The target is the DUF2380 domain-containing protein from Paraburkholderia, and the binder is a designed miniprotein of 83 residues.

Target sequence: MSEAGGAARVRYGRYGRYGRYVGSIGMICVAFACSQALGAPTSIAVMDCVLIDDNAVYNDAGTNRIQQARIGMVSEALREQLRESQRYRVADNTAAAGLIAQLGASQDLNACADCARQVGRKLGVEQIGRCWVQKVSNLILNINLHVEDVSSGTTVFQRSVDIRGNTDLSWRRGAAALAGLLAGGAAAGSTAGSTAGSADRGASP

Starting binder sequence: QNFFNGVPESDLEKLEELFEKRDNGEEVTEEIVEKTVDEVLKNYKGVSKQTKEDIVSVIMDELEMGDDKEEQRELLKEILKSL

Structure prediction before any mutation:
Amino acid sequence: MSEAGGAARVRYGRYGRYGRYVGSIGMICVAFACSQALGAPTSIAVMDCVLIDDNAVYNDAGTNRIQQARIGMVSEALREQLRESQRYRVADNTAAAGLIAQLGASQDLNACADCARQVGRKLGVEQIGRCWVQKVSNLILNINLHVEDVSSGTTVFQRSVDIRGNTDLSWRRGAAALAGLLAGGAAAGSTAGSTAGSADRGASP
Amino acid sequence: QNFFNGVPESDLEKLEELFEKRDNGEEVTEEIVEKTVDEVLKNYKGVSKQTKEDIVSVIMDELEMGDDKEEQRELLKEILKSL
């Protein structure tokens, strides 16, 4: 629930010129309240998506290269949409690259219960996202995002979106839909029902 | 038979006709897609009902949302490779 009930009076945008209004302490306080109404964006890091493909050893090398390129594409698409929403400050994962490599060398990052939070602590972010794409068949995939609060471990977002077709555009459409669900989550109770429900697995024309 | 990256050109062209019909202003219903897919699938062995349904569903999504000819061609190649 928004805590902006007391600050709702900050609607003074029509003072474009200075000549008629000066020296009011109330004006200064209103300006600061407007700044607080914007709020600091939530800091988040999104780990690179991983591909879950039980048949990867049977793919030709070209297919695997294409799918890895798509993983990079959708990882960045999620980050870009979060940045565009202005609800998030998306951290650069570079500072945690060594930790990510260390954790991945000793265990499956996708299966590790605390690995994402360790990365989030290293990056100094409030929230950490794990992303994975599951290849169900050569034509049907899903893209998934799990976001947790780093300090508490509480899940704050968990959604899956179907990818129908296995092309660059199909993957991009899935990533865009998933990012839209996350970016629209200010009213948590209604966001999934309005956008995600129509964009989830099974949306068929 | 001629091939494009390992797929038969005649099968690819037959599926592309669906998008050409849509581009020409014709309505392409799911029934029309199913019939065209059935004709193409005659050339393949052991295609399950689920695989056919998936193919129809993917084509219907692209007919609804897509207008990029190169993307449509790539999609159809992936469908045929899945067989």

Every structure here is a computed model, and every verdict on binding is a prediction drawn from how good the modelled interface looks, not a laboratory measurement.

Take the starting design as the template and make two substitutions in the binder: N2T, in the loop at its N-terminus, and M60Q, in helix 3. Neither N2 nor M60 has a steady contact with the target. Does the pair matter to predicted binding?

It does: predicted binding is improved, and the variant becomes the template, carrying both T2 and Q60. Yet neither new residue gains a steady target contact, so the contacts do not explain the result. Nor can the benefit be assigned to one substitution, since the two were made together.

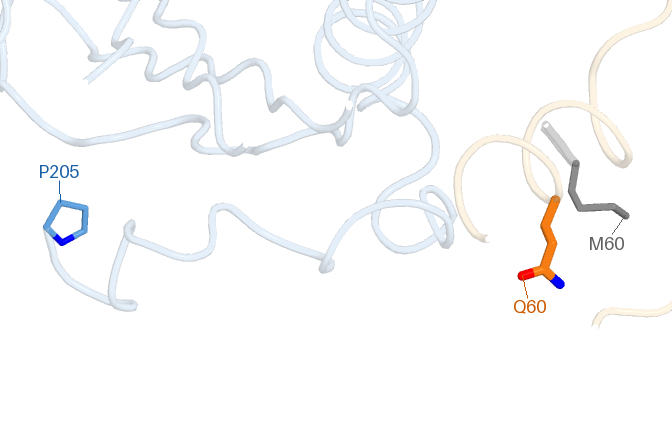
Close-up of M60Q, with the old side chain in gray, the new one in orange and target residue P205 in blue. Throughout, dashed lines are the polar contacts of just the one model drawn; some don't hold up in repeat predictions, and the text doesn't count them.

Next, consider M65Q, near the end of binder helix 3. In the starting design M65 lies against target R173, but in the current template it has no steady contact. What happens when this greasy side chain is exchanged for a polar one of similar length?

The modelled interaction gets stronger, and Q65 joins the template. The new glutamine rests against target R173. A likely reason is polarity: an uncharged polar side chain should be more at ease than methionine beside a charged arginine.

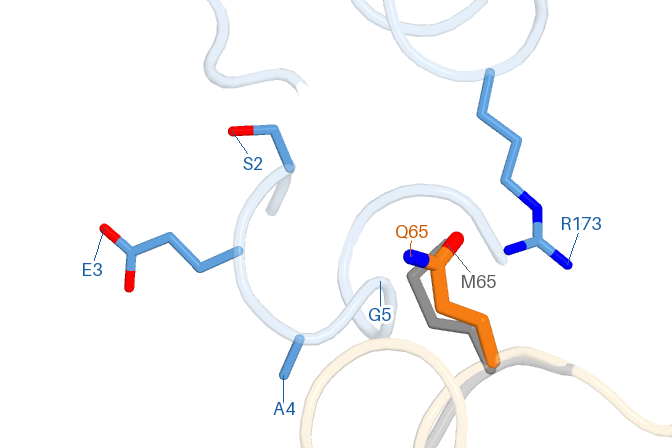
Close-up of M65Q, with the old binder laid onto the new pose and target residues S2, E3, A4, G5 and R173 drawn.

Now move back to the N-terminal loop of the binder, where F3 has no steady contact with the target. F3Y keeps the aromatic ring and adds a hydroxyl group. Should the prediction move?

Predicted binding is essentially unchanged, and the template stays as it was, with F3. Y3 has no steady target contact either. The simplest inference is that a small change in polarity counts for little at a position that does not take part in the interface.

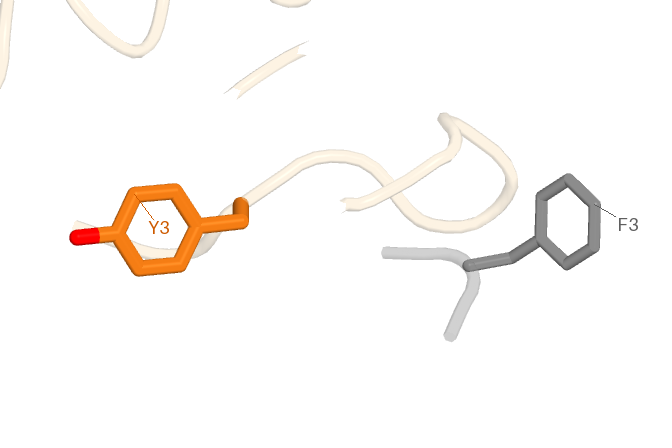
Close-up of F3Y, with the old binder laid onto the new pose and no target residue near enough to be drawn.

Two substitutions now fall where binder helix 3 ends and the next loop begins: E64L and G66I. E64 has no steady target contact, while G66 only grazes target R173. Can this turn accept two bulky hydrophobic residues?

The modelled interface deteriorates severely, so both substitutions are dropped. The model no longer offers a placement that can be trusted, which means no new contacts can be read for L64 or I66. One possibility is that isoleucine is too large where glycine had no side chain at all, but E64L changed at the same time and may share the blame.

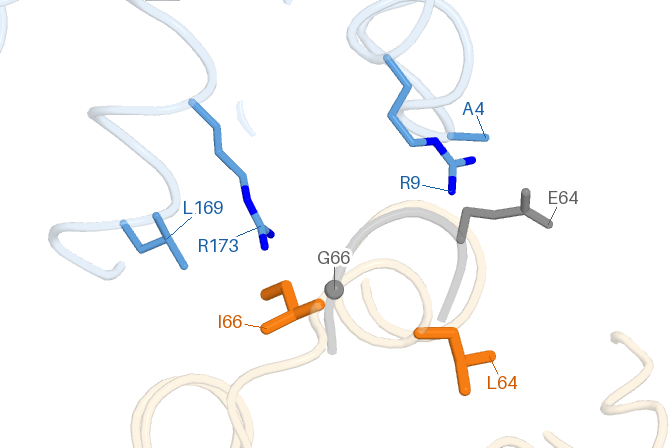
Close-up of E64L and G66I, with the variant laid onto the earlier design's pose and target residues A4, R9, L169 and R173 drawn.

In the middle of binder helix 3, I55 makes slight contact with target L139, and S57 hydrogen-bonds to target R164. The variant carries I55W and S57Q together. Does more side chain on this face give a better interface?

No: predicted affinity decreases sharply, and the template is kept. This happens even though W55 now packs against target L139 and Q57 lies against target R164, in place of the serine's hydrogen bond. Both new side chains are larger than the old ones, so crowding is a plausible cause, but this pair cannot show which substitution does the harm.

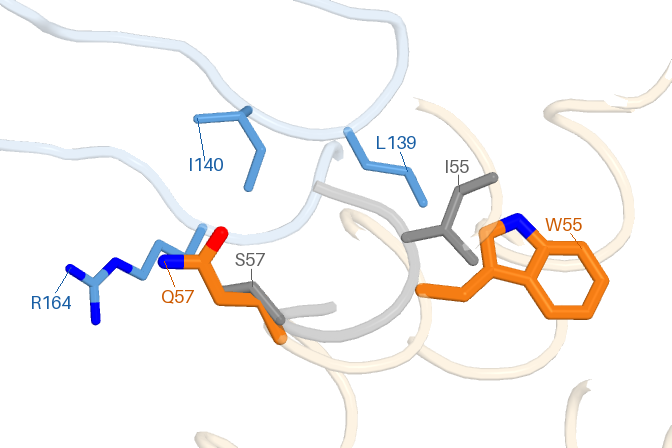
Close-up of I55W and S57Q, with target residues L139, I140 and R164 drawn.

Turn to binder helix 4, where E71 packs against target L169 and E74 lightly touches target T167. The variant shortens both side chains, with E71G and E74S. How much does the interface depend on them?

The predicted effect is strongly negative, and both glutamates stay. G71 now only brushes target L169, S74 still touches target T167 lightly, and the binder shifts in its modelled pose, with D54 losing its packing on target L139. Glycine has no side chain with which to cover L169, which probably contributes, though E74S was changed too.

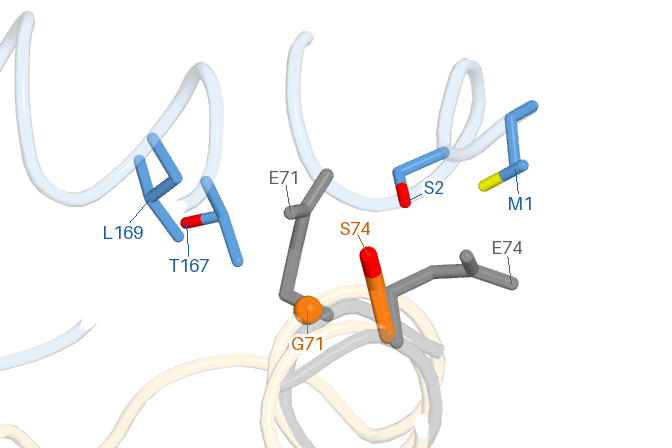
Close-up of E71G and E74S, with the old binder laid onto the new pose and target residues M1, S2, T167 and L169 drawn.

What if I55W is made alone, with S57 left in place? In the template, I55 still has only a slight contact with target L139.

Predicted binding is reduced, though less drastically than when S57Q came with it, and I55 remains in the template. W55 touches target L139 no more firmly than isoleucine did, the pose shifts, and binder D54 again loses its packing on L139. This isolates tryptophan at position 55 as unfavorable in the model, perhaps because the large ring system does not fit the space available.

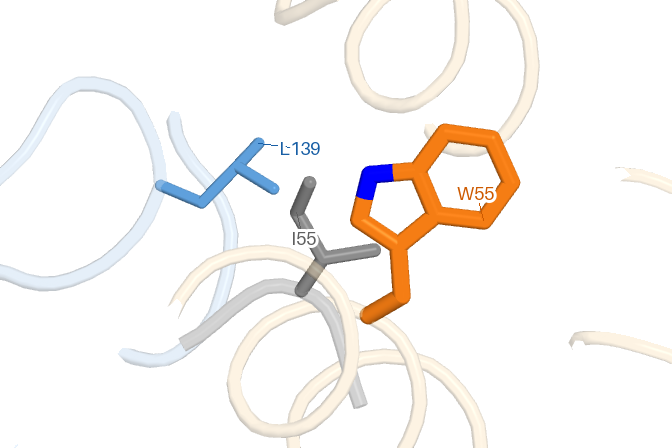
Close-up of I55W, with target residue L139 drawn.

The next pair spans two helices of the binder. V58, in helix 3, packs against target R164 and G165; S82, near the end of helix 4, packs against target L139. Can the interface absorb V58W and S82H?

It cannot, according to the model: the modelled interaction gets much weaker, and neither substitution is kept. No dependable pose emerges, so the contacts of W58 and H82 remain unknown. Tryptophan is far bulkier than valine, and that may be too much for a position already resting on the target, but the part played by S82H is not separated out.

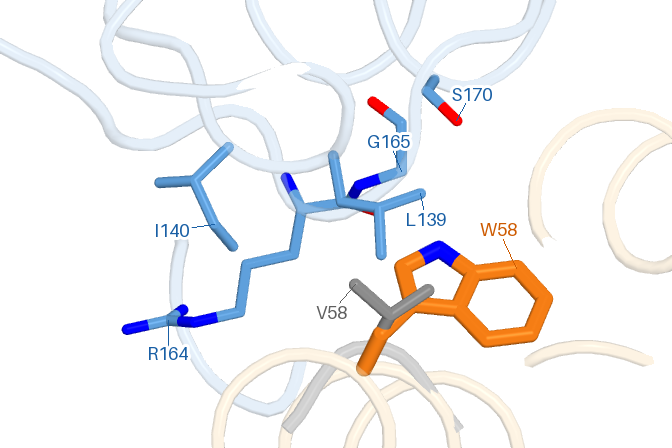
Close-up of V58W, with the variant laid onto the earlier design's pose and target residues L139, I140, R164, G165 and S170 drawn.

Some substitutions look mild on paper. E62, in binder helix 3, forms a salt bridge with target R173, and E78, in helix 4, packs against target T167. E62D keeps the charge but shortens the side chain; E78Q keeps the size but removes the charge. Is the pair as gentle as it looks?

Far from it: the modelled interface deteriorates badly, and E62 and E78 are retained. The individual contacts look respectable, since D62 keeps the salt bridge to target R173, while the Q78 side chain hydrogen-bonds to the backbone of target N166 and packs on that residue. The pose shifts, however, and binder E74 now packs on target T167. The listed contacts do not account for so large a loss.

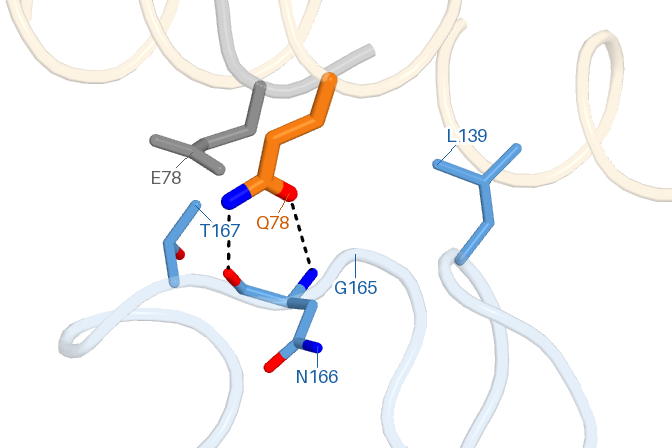
Close-up of E78Q, with target residues L139, G165, N166 and T167 drawn.

K45 sits in a binder loop and has no steady contact with the target. With K45S, a long, positively charged side chain gives way to a short, neutral one. Would the prediction register it?

Hardly: predicted affinity stays about the same, and K45 is left in the template. S45 has no steady target contact either. As with F3Y, the likely reading is that this position lies outside the working interface.

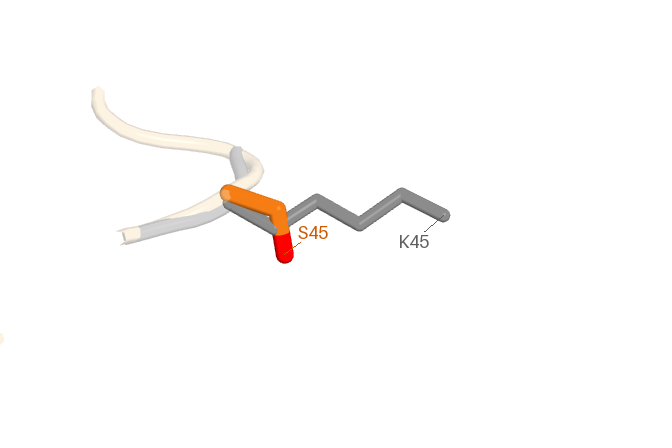
Close-up of K45S, with the old binder laid onto the new pose and no target residue near enough to be drawn.

Return to E78, which packs against target T167 from binder helix 4. This time it is replaced alone, by threonine: E78T. What becomes of the interface when a charged side chain is exchanged for a smaller, neutral one?

Overall, predicted binding is unchanged, so the template keeps E78. T78 still packs on target T167. Elsewhere in the binder, L75 gains packing on target G165 while D54 loses its packing on L139. These changes may offset one another, but at the least the model does not seem to require a negative charge here.

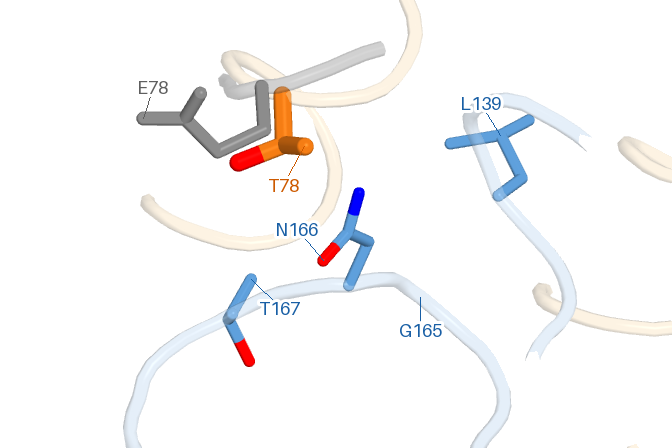
Close-up of E78T, with target residues L139, G165, N166 and T167 drawn.

Two neighbors on binder helix 4 come next. E71 packs against target L169, and L75 packs against target T167. The variant has E71W and L75M. Does a big aromatic ring beside a flexible hydrophobic side chain improve the grip?

Predicted affinity falls steeply, and E71 and L75 stay. The model finds no placement worth trusting, so nothing can be said about what W71 and M75 touch. The bulk of tryptophan is a reasonable suspect, but L75M was never tested apart from it.

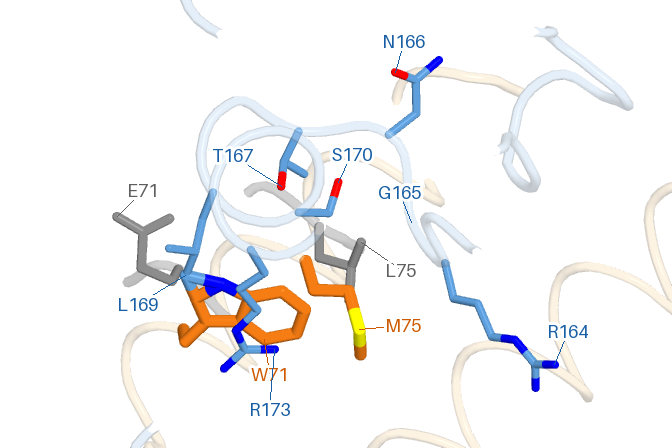
Close-up of E71W and L75M, with target residues R164, G165, N166, T167, L169, S170 and R173 drawn.

Position 57 now gets a different treatment. S57 hydrogen-bonds to target R164, while D68, in the loop between binder helices 3 and 4, has no steady contact. The variant combines S57I and D68S. Is giving up that hydrogen bond a mistake?

Not in the prediction: the modelled interface improves, and I57 and S68 both enter the template. I57 packs on target R164. The salt bridge to target R173 passes from binder E62 to D67, and L75 gains packing on target G165. Isoleucine may suit position 57 by offering more hydrophobic surface than serine, but D68S came with it, so the credit cannot be divided.

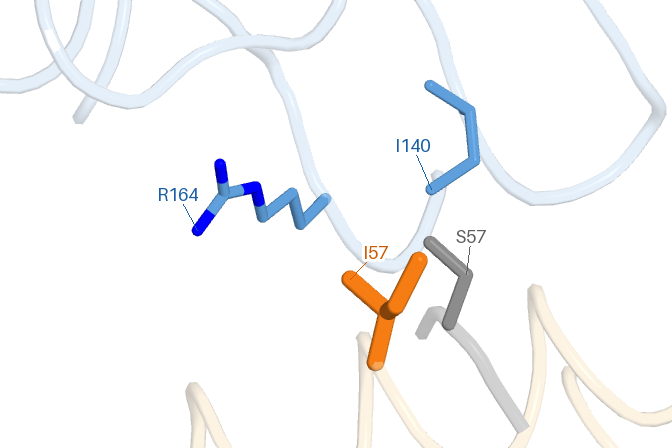
Close-up of S57I, with target residues I140 and R164 drawn.

I79, in binder helix 4, packs against target L139, one hydrophobic side chain against another. What does the substitution I79E do there?

Predicted binding is greatly reduced, and I79 stays. No reliable pose remains from which to read the contacts of E79. The probable reason is plain: a charged side chain is a poor partner for leucine.

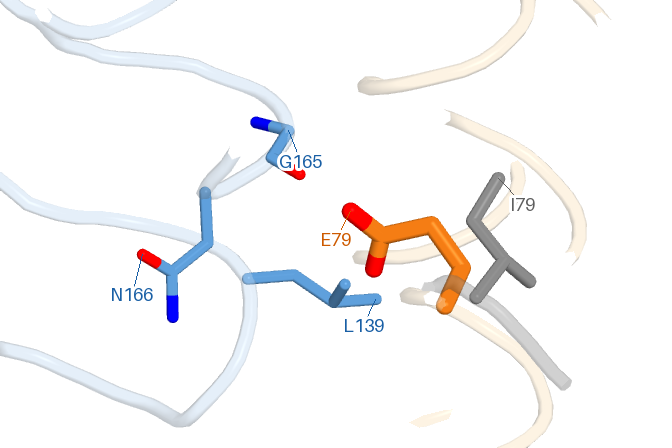
Close-up of I79E, with the variant laid onto the earlier design's pose and target residues L139, G165 and N166 drawn.

Then try a far more conservative change at the same position, I79L, which preserves both hydrophobicity and size. Is any greasy residue good enough opposite target L139?

Apparently not, since the modelled interaction still gets weaker, though by less than with glutamate; I79 is kept again. L79 does pack on target L139, and binder I55 now packs there too, while L75 loses its packing on G165. With so similar a side chain, the difference may lie in shape, though the contacts do not settle it.

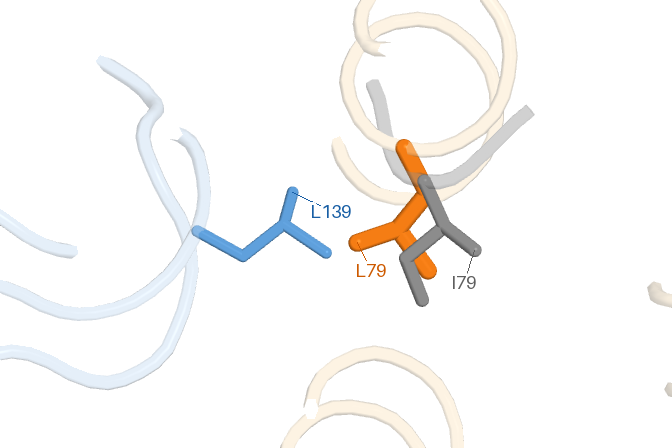
Close-up of I79L, with target residue L139 drawn.

Finally, E78T is put to the template again, now that I57 and S68 are in place. E78 packs against target T167, as before. Should the answer match the earlier one?

It differs: this time the predicted effect is positive, and T78 is carried forward. The threonine makes only light contact with target L139, G165, N166 and T167, so added packing is not the explanation. The altered background may matter, but the contacts do not show how.

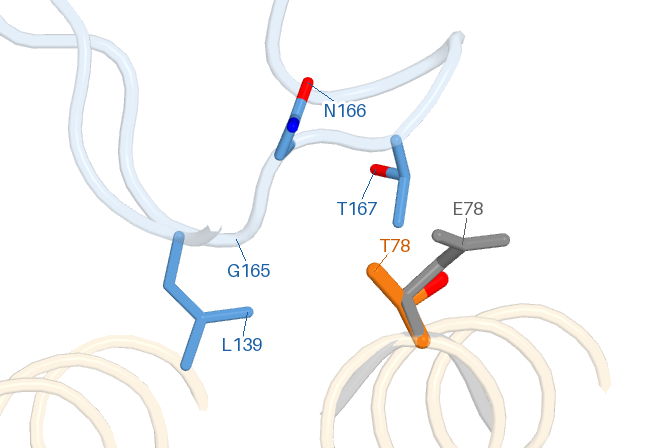
Close-up of E78T in the later template, with target residues L139, G165, N166 and T167 drawn.

This last variant is the best design overall, and its predicted binding is far better than that of the starting design. It differs by six substitutions: N2T, S57I, M60Q, M65Q, D68S and E78T.

Final binder sequence: QTFFNGVPESDLEKLEELFEKRDNGEEVTEEIVEKTVDEVLKNYKGVSKQTKEDIVIVIQDELEQGDSKEEQRELLKTILKSL

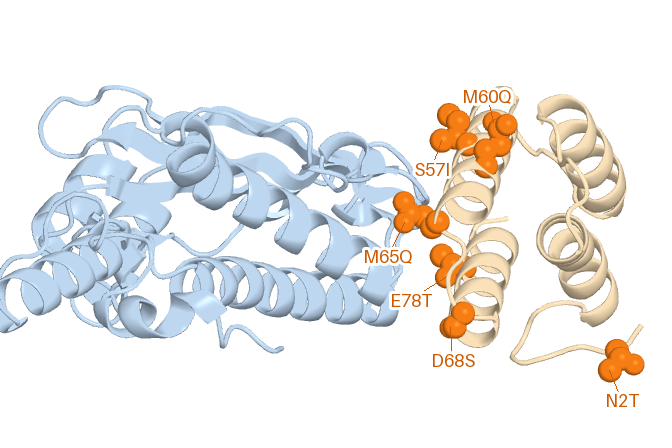
The whole final complex, with the target in pale blue, the binder in pale orange and the side chains that differ from the start shown as orange spheres.

What, then, does this target seem to want? The predictions favor a binder that uses helices 3 and 4, and the loop between them, to address two kinds of surface. Target R164 and R173 are positively charged, and the final model meets them with acids: D61 forms a salt bridge with R164, and D67 with R173. Q65 adds a polar side chain against R173, the one gain traced to a single substitution at a contact. Position 57 appears to accept isoleucine against R164, with the caution that D68S arrived alongside it.

Target L139 calls for a hydrophobic partner, and isoleucine at position 79 is the best of the three residues tried: leucine is worse and glutamate much worse. V58 and L75 are best left as medium-sized hydrophobic residues, and E71 as the side chain covering target L169, although their replacements were tested only in pairs. D54, which reaches S137, L139 and I140 in the final model, was never varied.

The clearest warning concerns bulk. Tryptophan at position 55 is unfavorable by itself, and the pairs that put it at 58 or 71 fare far worse. The turn around E64 and G66 also looks like a poor place for large hydrophobic residues. Position 78 can lose its charge to threonine, with a benefit that seems to depend on the rest of the design. Lastly, a new contact is not proof of a better interface: several variants gained one and were still predicted to bind less well.